Engineer: The target is an SCP2 sterol-binding domain-containing protein from Bacillaceae.

Target sequence: MIETVQAFIQSVSNRPHVLLLIENVELTIDFIMKEESITLLLKNGEIFLADNGNQNSNKYSMRGEPGSLKDLVEGREKLRTLIIRGELQFSAPIRTLLLLEAFFYLGKTEPLFAKIS

Starting nanobody: QVQLQQSGGGLVQAGGSLRLSCAASGRTSGIGVMGWFRQAPGKEREFVGGIRWKDGSTTYADSVRGRFTISRDDAKATVYLQMNSLKPEDTAVYYCATSLLYEISGNAEYYDIWGQGTQVTVSS

Predicted starting complex, target first:
């Protein structure tokens, strides 16, 4: 799962139109799975991994199986669809929910040959 | 794709100094942290220190604090490890690595791109 998240961060970091969605955002997202967790930091148009929690950001948790989180991050399924199906547990204010849905859906990994150039 | 090219190293007497270099080439967007690790024969890889790309702040392992200094060339995506007051215990293969981390971590699992390694040998 960490490799999937790393690939997403690398892809989105080269897509300024996607980064605009988080230009004025500061929040953390914990992906919580049975045997591992991965933390993302979205901070003012940038995205990072975090080893420990960010002390000054809104913190949100997404709980589910690795396969469901992979479907979200790779843009195969929308966030609300996964929540309605019970594949992810996530709660946030509606503005944050819609923002994250758009962000993960538009941040899809580019085709391999485009990333090589 | 990012590649890390290491240079420097070699044989030095105890009390001497060496400077290691780690140059990033290719796509360098998204680097959050650059770290230095070392591995002595028969031992696990251990964290030496790191530098946060955003602001240049550094962190060091206790075993090297005060003797080693990490710096960055702002014009080149290159990081240096200045090693002073070298001891035989510092003998190891030294690796640089990059991570998408916001804060420096000594956990090697967060580092996804690694240099080829540089041998440092400190004779007594």
């Amino acid at each position: 799962m960490i490799e999937t998240v790393q690939a997403f961060i690398q892809s989105v970091s080269n897509r300024p139109h996607v980064l605009l969605l988080i230009e004025n955002v500061e929040l953390t997202i914990d992906f919580i799975m049975k045997e591992e967790s991965i933390t993302l930091l979205l901070k003012n148009g940038e995205i990072f991994l975090a080893d420990n929690g960010n002390q000054n950001s809104n913190k949100y948790s997404m709980r589910g199986e690795p396969g469901s989180l992979k479907d979200l991050v790779e843009g195969r399924e929308k966030l609300r669809t996964l929540i309605i199906r019970g594949e992810l547990q996530f709660s946030a204010p509606i503005r944050t929910l819609l923002l994250l849905e758009a962000f993960f859906y538009l941040g899809k990994t580019e085709p391999l040959f485009a990333k090589i150039s | 794709q990012v590649q890390l090219q290491q240079s420097g190293g070699g044989l030095v007497q105890a009390g001497g100094s060496l400077r290691l270099s780690c140059a990033a080439s290719g796509r360098t967007s998204g680097i959050g942290v650059m770290g230095w690790f070392r591995q002595a024969p028969g031992k696990e890889r251990e964290f030496v220190g790191g530098i946060r790309w955003k602001d240049g702040s550094t962190t060091y392992a206790d075993s090297v604090r005060g003797r080693f200094t990490i710096s960055r060339d702002d014009a080149k995506a290159t990081v240096y490890l200045q090693m002073n007051s070298l001891k035989p215990e510092d003998t190891a293969v030294y690796y640089c690595a990059t991570s998408l981390l916001y804060e420096i971590s000594g956990n090697a699992e967060y580092y996804d791109i690694w240099g080829q390694g540089t041998q440092v040998t400190v004779s007594s």

Analyst: All structures and binding changes described here are computed predictions, not observations.

Engineer: Numbering each chain sequentially, what does G to D at position 30 in the binder's CDR1 do?

Analyst: It ranks far worse than the starting sequence. G30 only grazes the target's S13, and with aspartate the binder cannot be placed reliably. There may be little room for a charged side chain, or the loop may need glycine's flexibility.

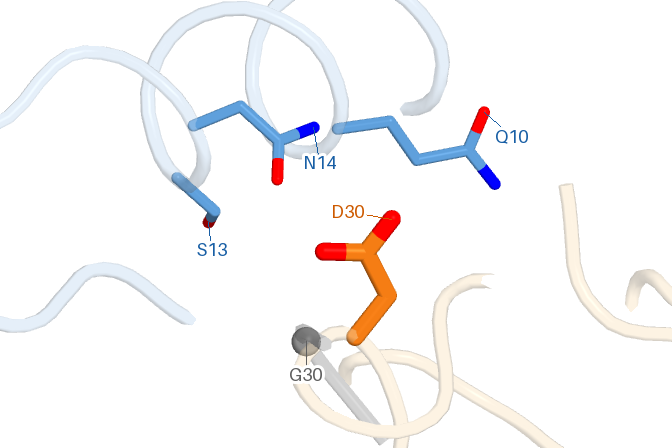
G to D at position 30, overlaid on the parent's pose near target Q10, S13 and N14, with the old residue gray, the new orange and the target's blue. These views use one predicted model apiece and draw its polar contacts as dashes; the text follows the consensus of the predictions, so the two can differ.

Engineer: What about S to Y at position 105 with E to L at position 109, both in CDR3?

Analyst: That pair comes out far behind in the prediction. S105 hydrogen-bonds to the target's D51, while E109 brushes its I2. The variant's placement is uncertain. Tyrosine may be too bulky for serine's spot, but either replacement could be responsible.

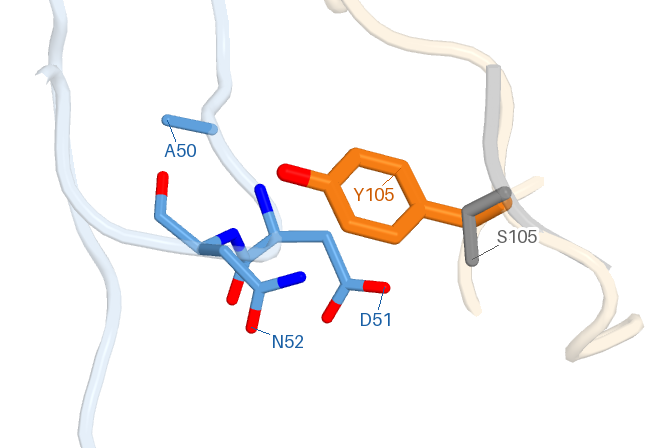
S to Y at position 105, overlaid on the parent's pose near target A50, D51 and N52.

Engineer: And K to R at position 54 in CDR2, with Y to W at position 102 in CDR3?

Analyst: This variant ranks worse. K54 forms a salt bridge with target E46, and Y102 lies against target L41, K43 and F48. Charge and aromatic character are preserved, yet no dependable arrangement emerges, so shape may matter at one or both positions.

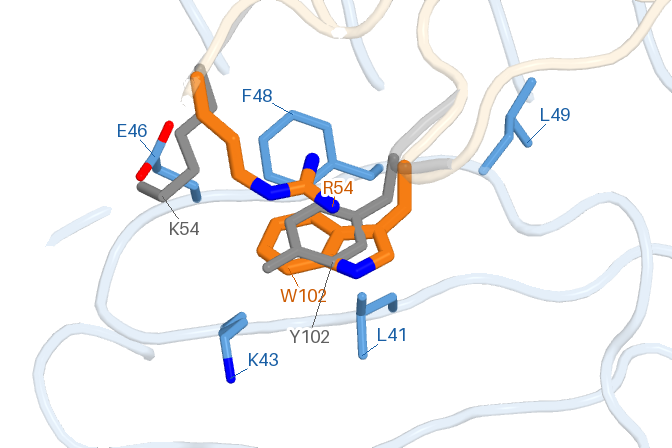
Y to W at position 102 and K to R at position 54, with target L41, K43, E46 and F48.

Engineer: How about Y to N at position 102 with E to R at position 109?

Analyst: It comes out ahead in the prediction and becomes the parent sequence. N102 loses contact with target K43 but keeps L41, F48 and a backbone hydrogen bond to L49. R109 rests against target I2, forms a salt bridge with E36 and hydrogen-bonds to the backbone of S37. Reversing the charge near E36 plausibly helps, though the two replacements are not separated.

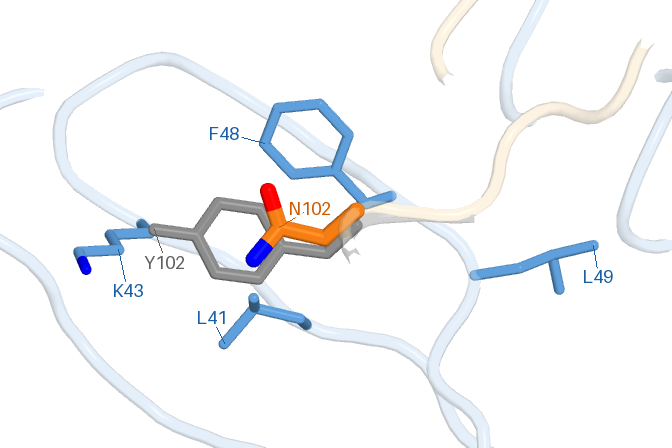
Y to N at position 102, with target L41, K43, F48 and L49.

Engineer: What happens with K to H at position 54 and S to R at position 105?

Analyst: They rank far worse than the new parent sequence, leaving the complex poorly defined. Mostly neutral histidine would weaken the pairing with target E46. Arginine complements target D51 in charge but may be too long for serine's place.

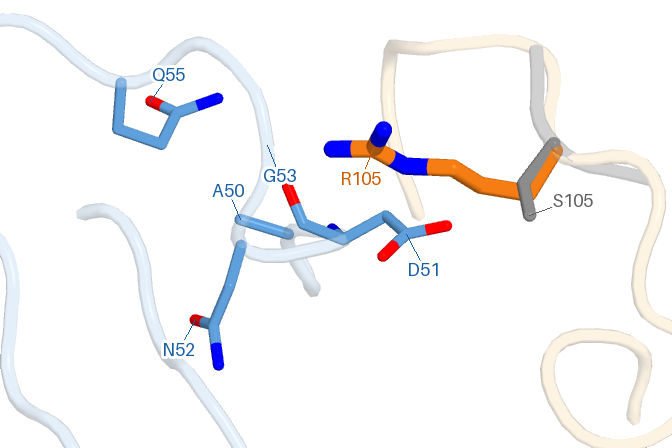
S to R at position 105, overlaid on the parent's pose near target A50, D51, N52 and Q55.

Engineer: And N to G at position 102 with R to Y at position 109?

Analyst: The prediction puts this far behind, with no trustworthy placement. Glycine has no side chain to lay against target L41 and F48, and tyrosine has no positive charge for E36. Either loss could matter.

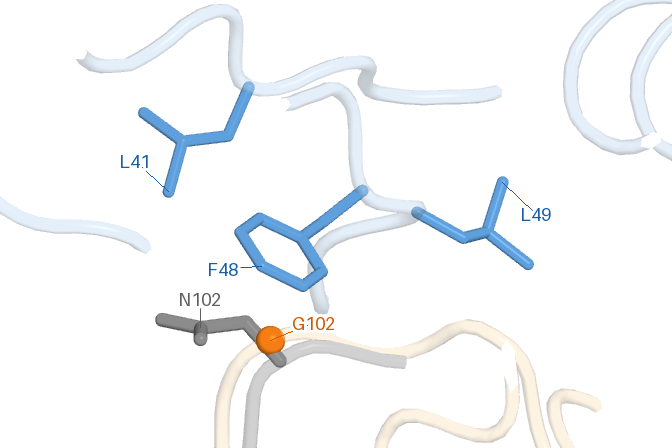
N to G at position 102, with target L41, F48 and L49.

Engineer: What does Y to K at position 110 in CDR3 do?

Analyst: It ranks far worse. Y110 sits against target I2 and D51, whereas lysine's contacts cannot be established. A positive charge near D51 apparently does not substitute for the ring's broad surface.

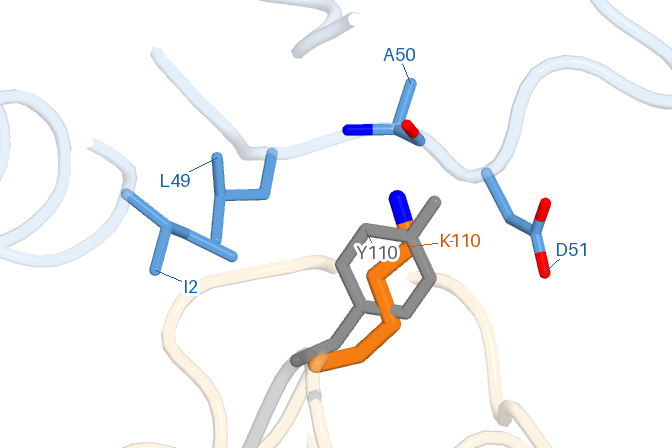
Y to K at position 110, overlaid on the parent's pose near target I2 and D51.

Engineer: What about R to E at position 109 with Y to D at position 110?

Analyst: That comes out far behind in the prediction, and the binder's position becomes unclear. The replacements remove the salt-bridge partner of target E36 and the ring against I2. They also put negative charges near target E36 and D51, where repulsion is likely.

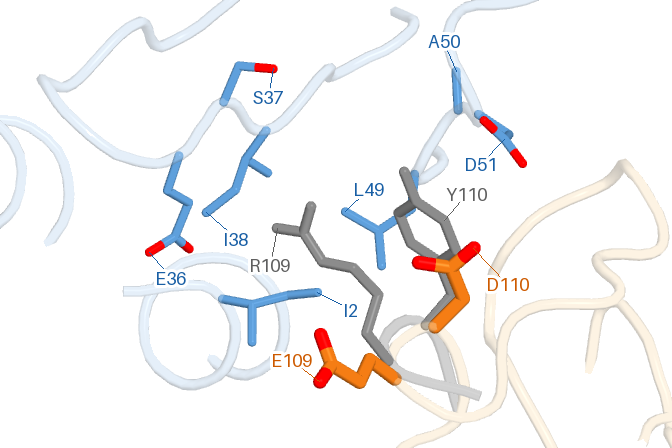
R to E at position 109 and Y to D at position 110, overlaid on the parent's pose near target I2, E36, S37 and D51.

Engineer: And L to A at position 101 in CDR3?

Analyst: Alanine ranks far worse. L101 covers target L49, A50 and D51, and the shortened version yields no convincing complex. A methyl group probably cannot fill the space that leucine occupies.

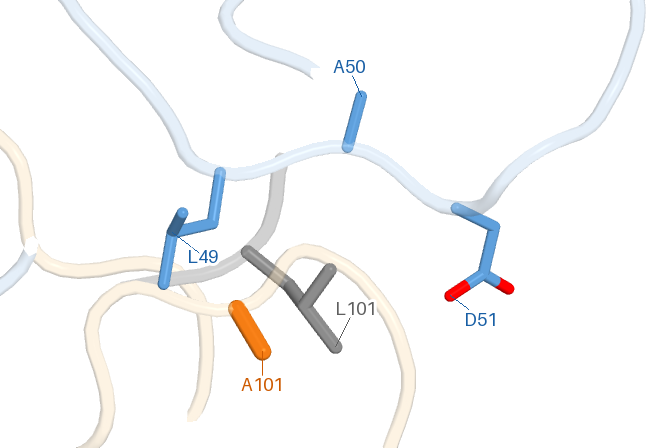
L to A at position 101, with target L49, A50 and D51.

Engineer: How does N to F at position 102 fare?

Analyst: It ranks better, so F102 joins R109 in the parent sequence. Phenylalanine keeps the contacts with target L41 and F48 and the backbone bond to L49, and regains K43. A ring probably suits this patch of nonpolar side chains and lysine's hydrocarbon stem better than a small amide does. That also suggests R109 drove the earlier gain.

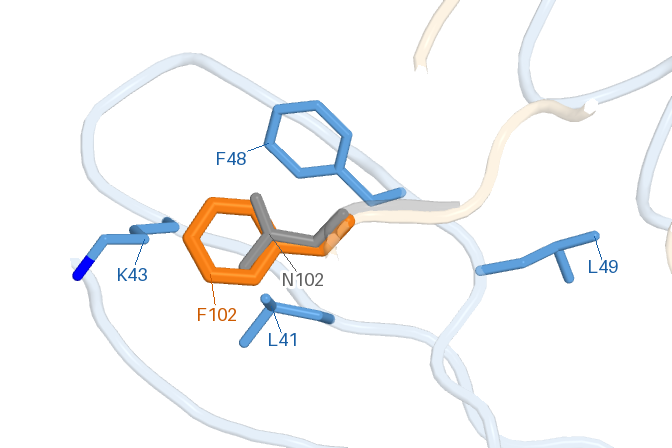
N to F at position 102, with target L41, K43, F48 and L49.

Engineer: What about Y to H at position 110?

Analyst: Histidine falls far behind in the prediction. In this parent sequence, Y110 lies against target I2 and D51 and also hydrogen-bonds to D51. The variant cannot be positioned with confidence, perhaps because a smaller, more polar ring covers I2 poorly.

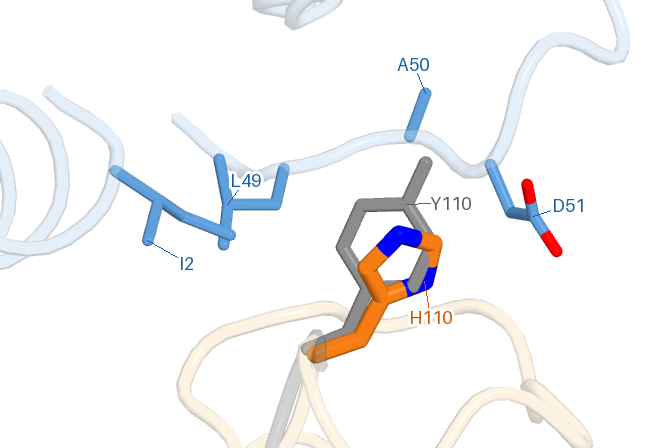
Y to H at position 110, overlaid on the parent's pose near target I2 and D51.

Engineer: And N to G at position 107 in CDR3, with R to N at position 109?

Analyst: Together they rank far worse, and the binding geometry is unresolved. N107 has no lasting target contact, while R109 engages target E36 and S37. Losing the salt bridge is the simpler explanation, although glycine could also loosen the loop.

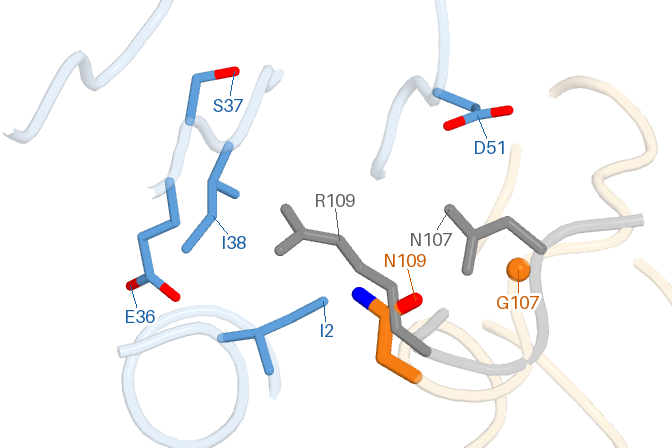
N to G at position 107 and R to N at position 109, with target I2, E36, S37 and D51.

Engineer: What comes of F to Y at position 102 with Y to F at position 110?

Analyst: The variant ranks about level, and the parent sequence stays. Y102 makes the same contacts as phenylalanine. F110 still touches target I2 and D51 but lacks the hydrogen bond, suggesting that the ring matters more than its hydroxyl.

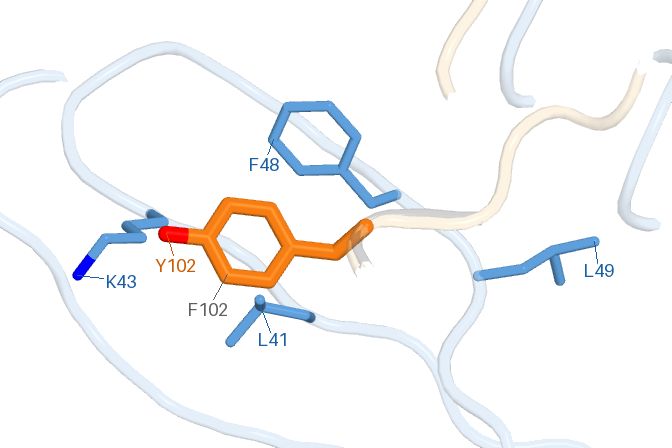
F to Y at position 102, with target L41, K43, F48 and L49.

Engineer: And F to Y at position 102 with N to S at position 107?

Analyst: The prediction is essentially unchanged, and neither replacement is kept. Tyrosine again reproduces phenylalanine's contacts, and neither residue at 107 consistently reaches the target.

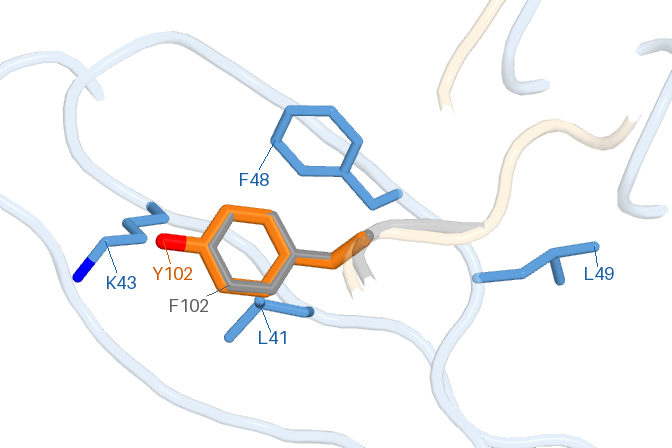
F to Y at position 102, beside target L41, K43, F48 and L49.

Engineer: How about F to V at position 102?

Analyst: Valine ranks worse. It retains target L41, F48 and the backbone bond to L49, but trades K43 for A50. Being nonpolar seems insufficient: like asparagine, valine lacks the ring's reach toward K43.

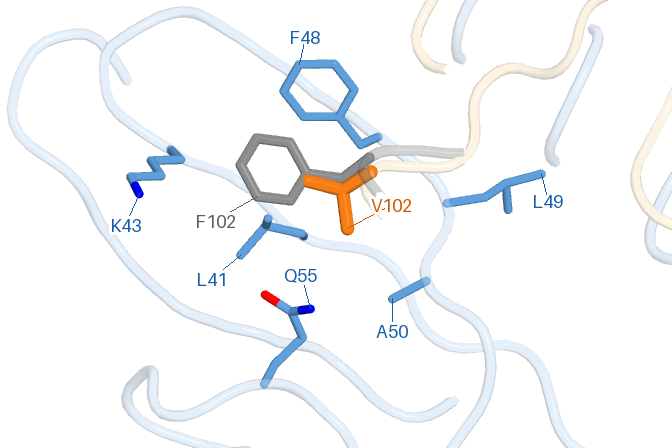
F to V at position 102, with target L41, K43, F48, L49 and A50.

Engineer: What about S to K at position 29 in CDR1, with L to P at position 100 in CDR3?

Analyst: This pair comes out ahead in the prediction, and both enter the parent sequence. S29 has no stable contact in the preceding design, and K29 only skims target S13 and N14. P100 gives up leucine's contact with target Q6 but keeps I9 and L49, including the backbone bond to L49. Elsewhere, new hydrogen bonds involving backbone link binder R27 to target Q10 and binder Y110 to target Q6. Proline may steady a favorable loop shape, but neither replacement can be credited alone.

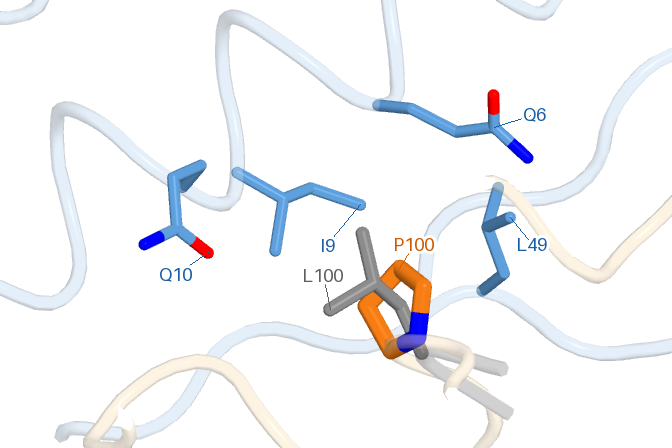
L to P at position 100, with target Q6, I9, Q10 and L49.

Engineer: And Y to D at position 110?

Analyst: It ranks far worse, with no reliable fit to the target. Y110 contacts target I2, Q6 and D51. Aspartate removes the ring and probably repels D51.

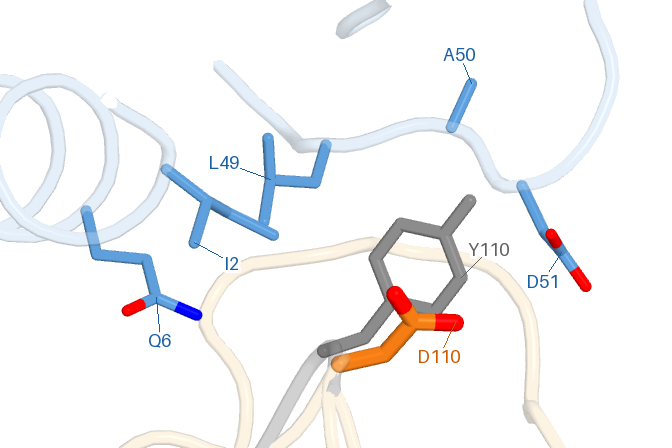
Y to D at position 110, overlaid on the parent's pose near target I2, Q6 and D51.

Engineer: Which design is best overall?

Analyst: The one carrying K29, P100, F102 and R109. It ranks far better than the starting nanobody, and its interface is predicted with moderate confidence.

Its sequence: QVQLQQSGGGLVQAGGSLRLSCAASGRTKGIGVMGWFRQAPGKEREFVGGIRWKDGSTTYADSVRGRFTISRDDAKATVYLQMNSLKPEDTAVYYCATSPLFEISGNARYYDIWGQGTQVTVSS

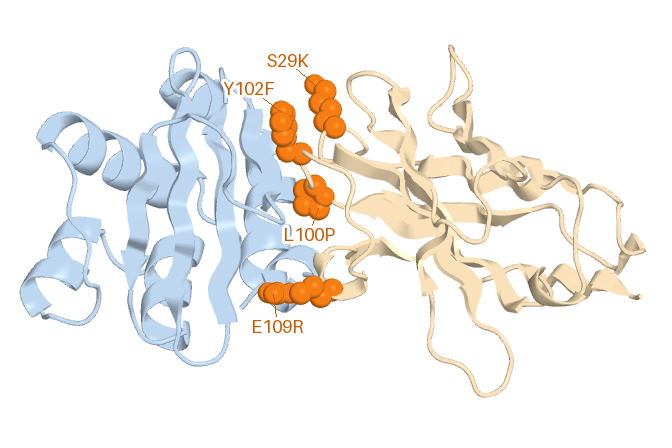
The whole final complex, with the target pale blue, the binder pale orange and side chains that differ from the start as orange spheres.

Engineer: What does this target want from a binder?

Analyst: The predictions favor an interface carried by CDR3, with binder positions 100 and 102 bonding backbone to backbone with target L49. Position 101 prefers leucine's bulk to alanine. Positions 102 and 110 favor phenylalanine or tyrosine, the first against target L41, K43 and F48, the second against I2 and D51. Proline at 100 is favored in combination with lysine at 29.

Around that core, they favor arginine at 109 for target E36, lysine at 54 for target E46, and a small hydrogen-bonding serine at 105 for target D51, though this evidence comes from paired replacements. They argue against aspartate at 30, shorter side chains at 101 or 102, a charged residue or histidine at 110, and giving up the positive charge at 109.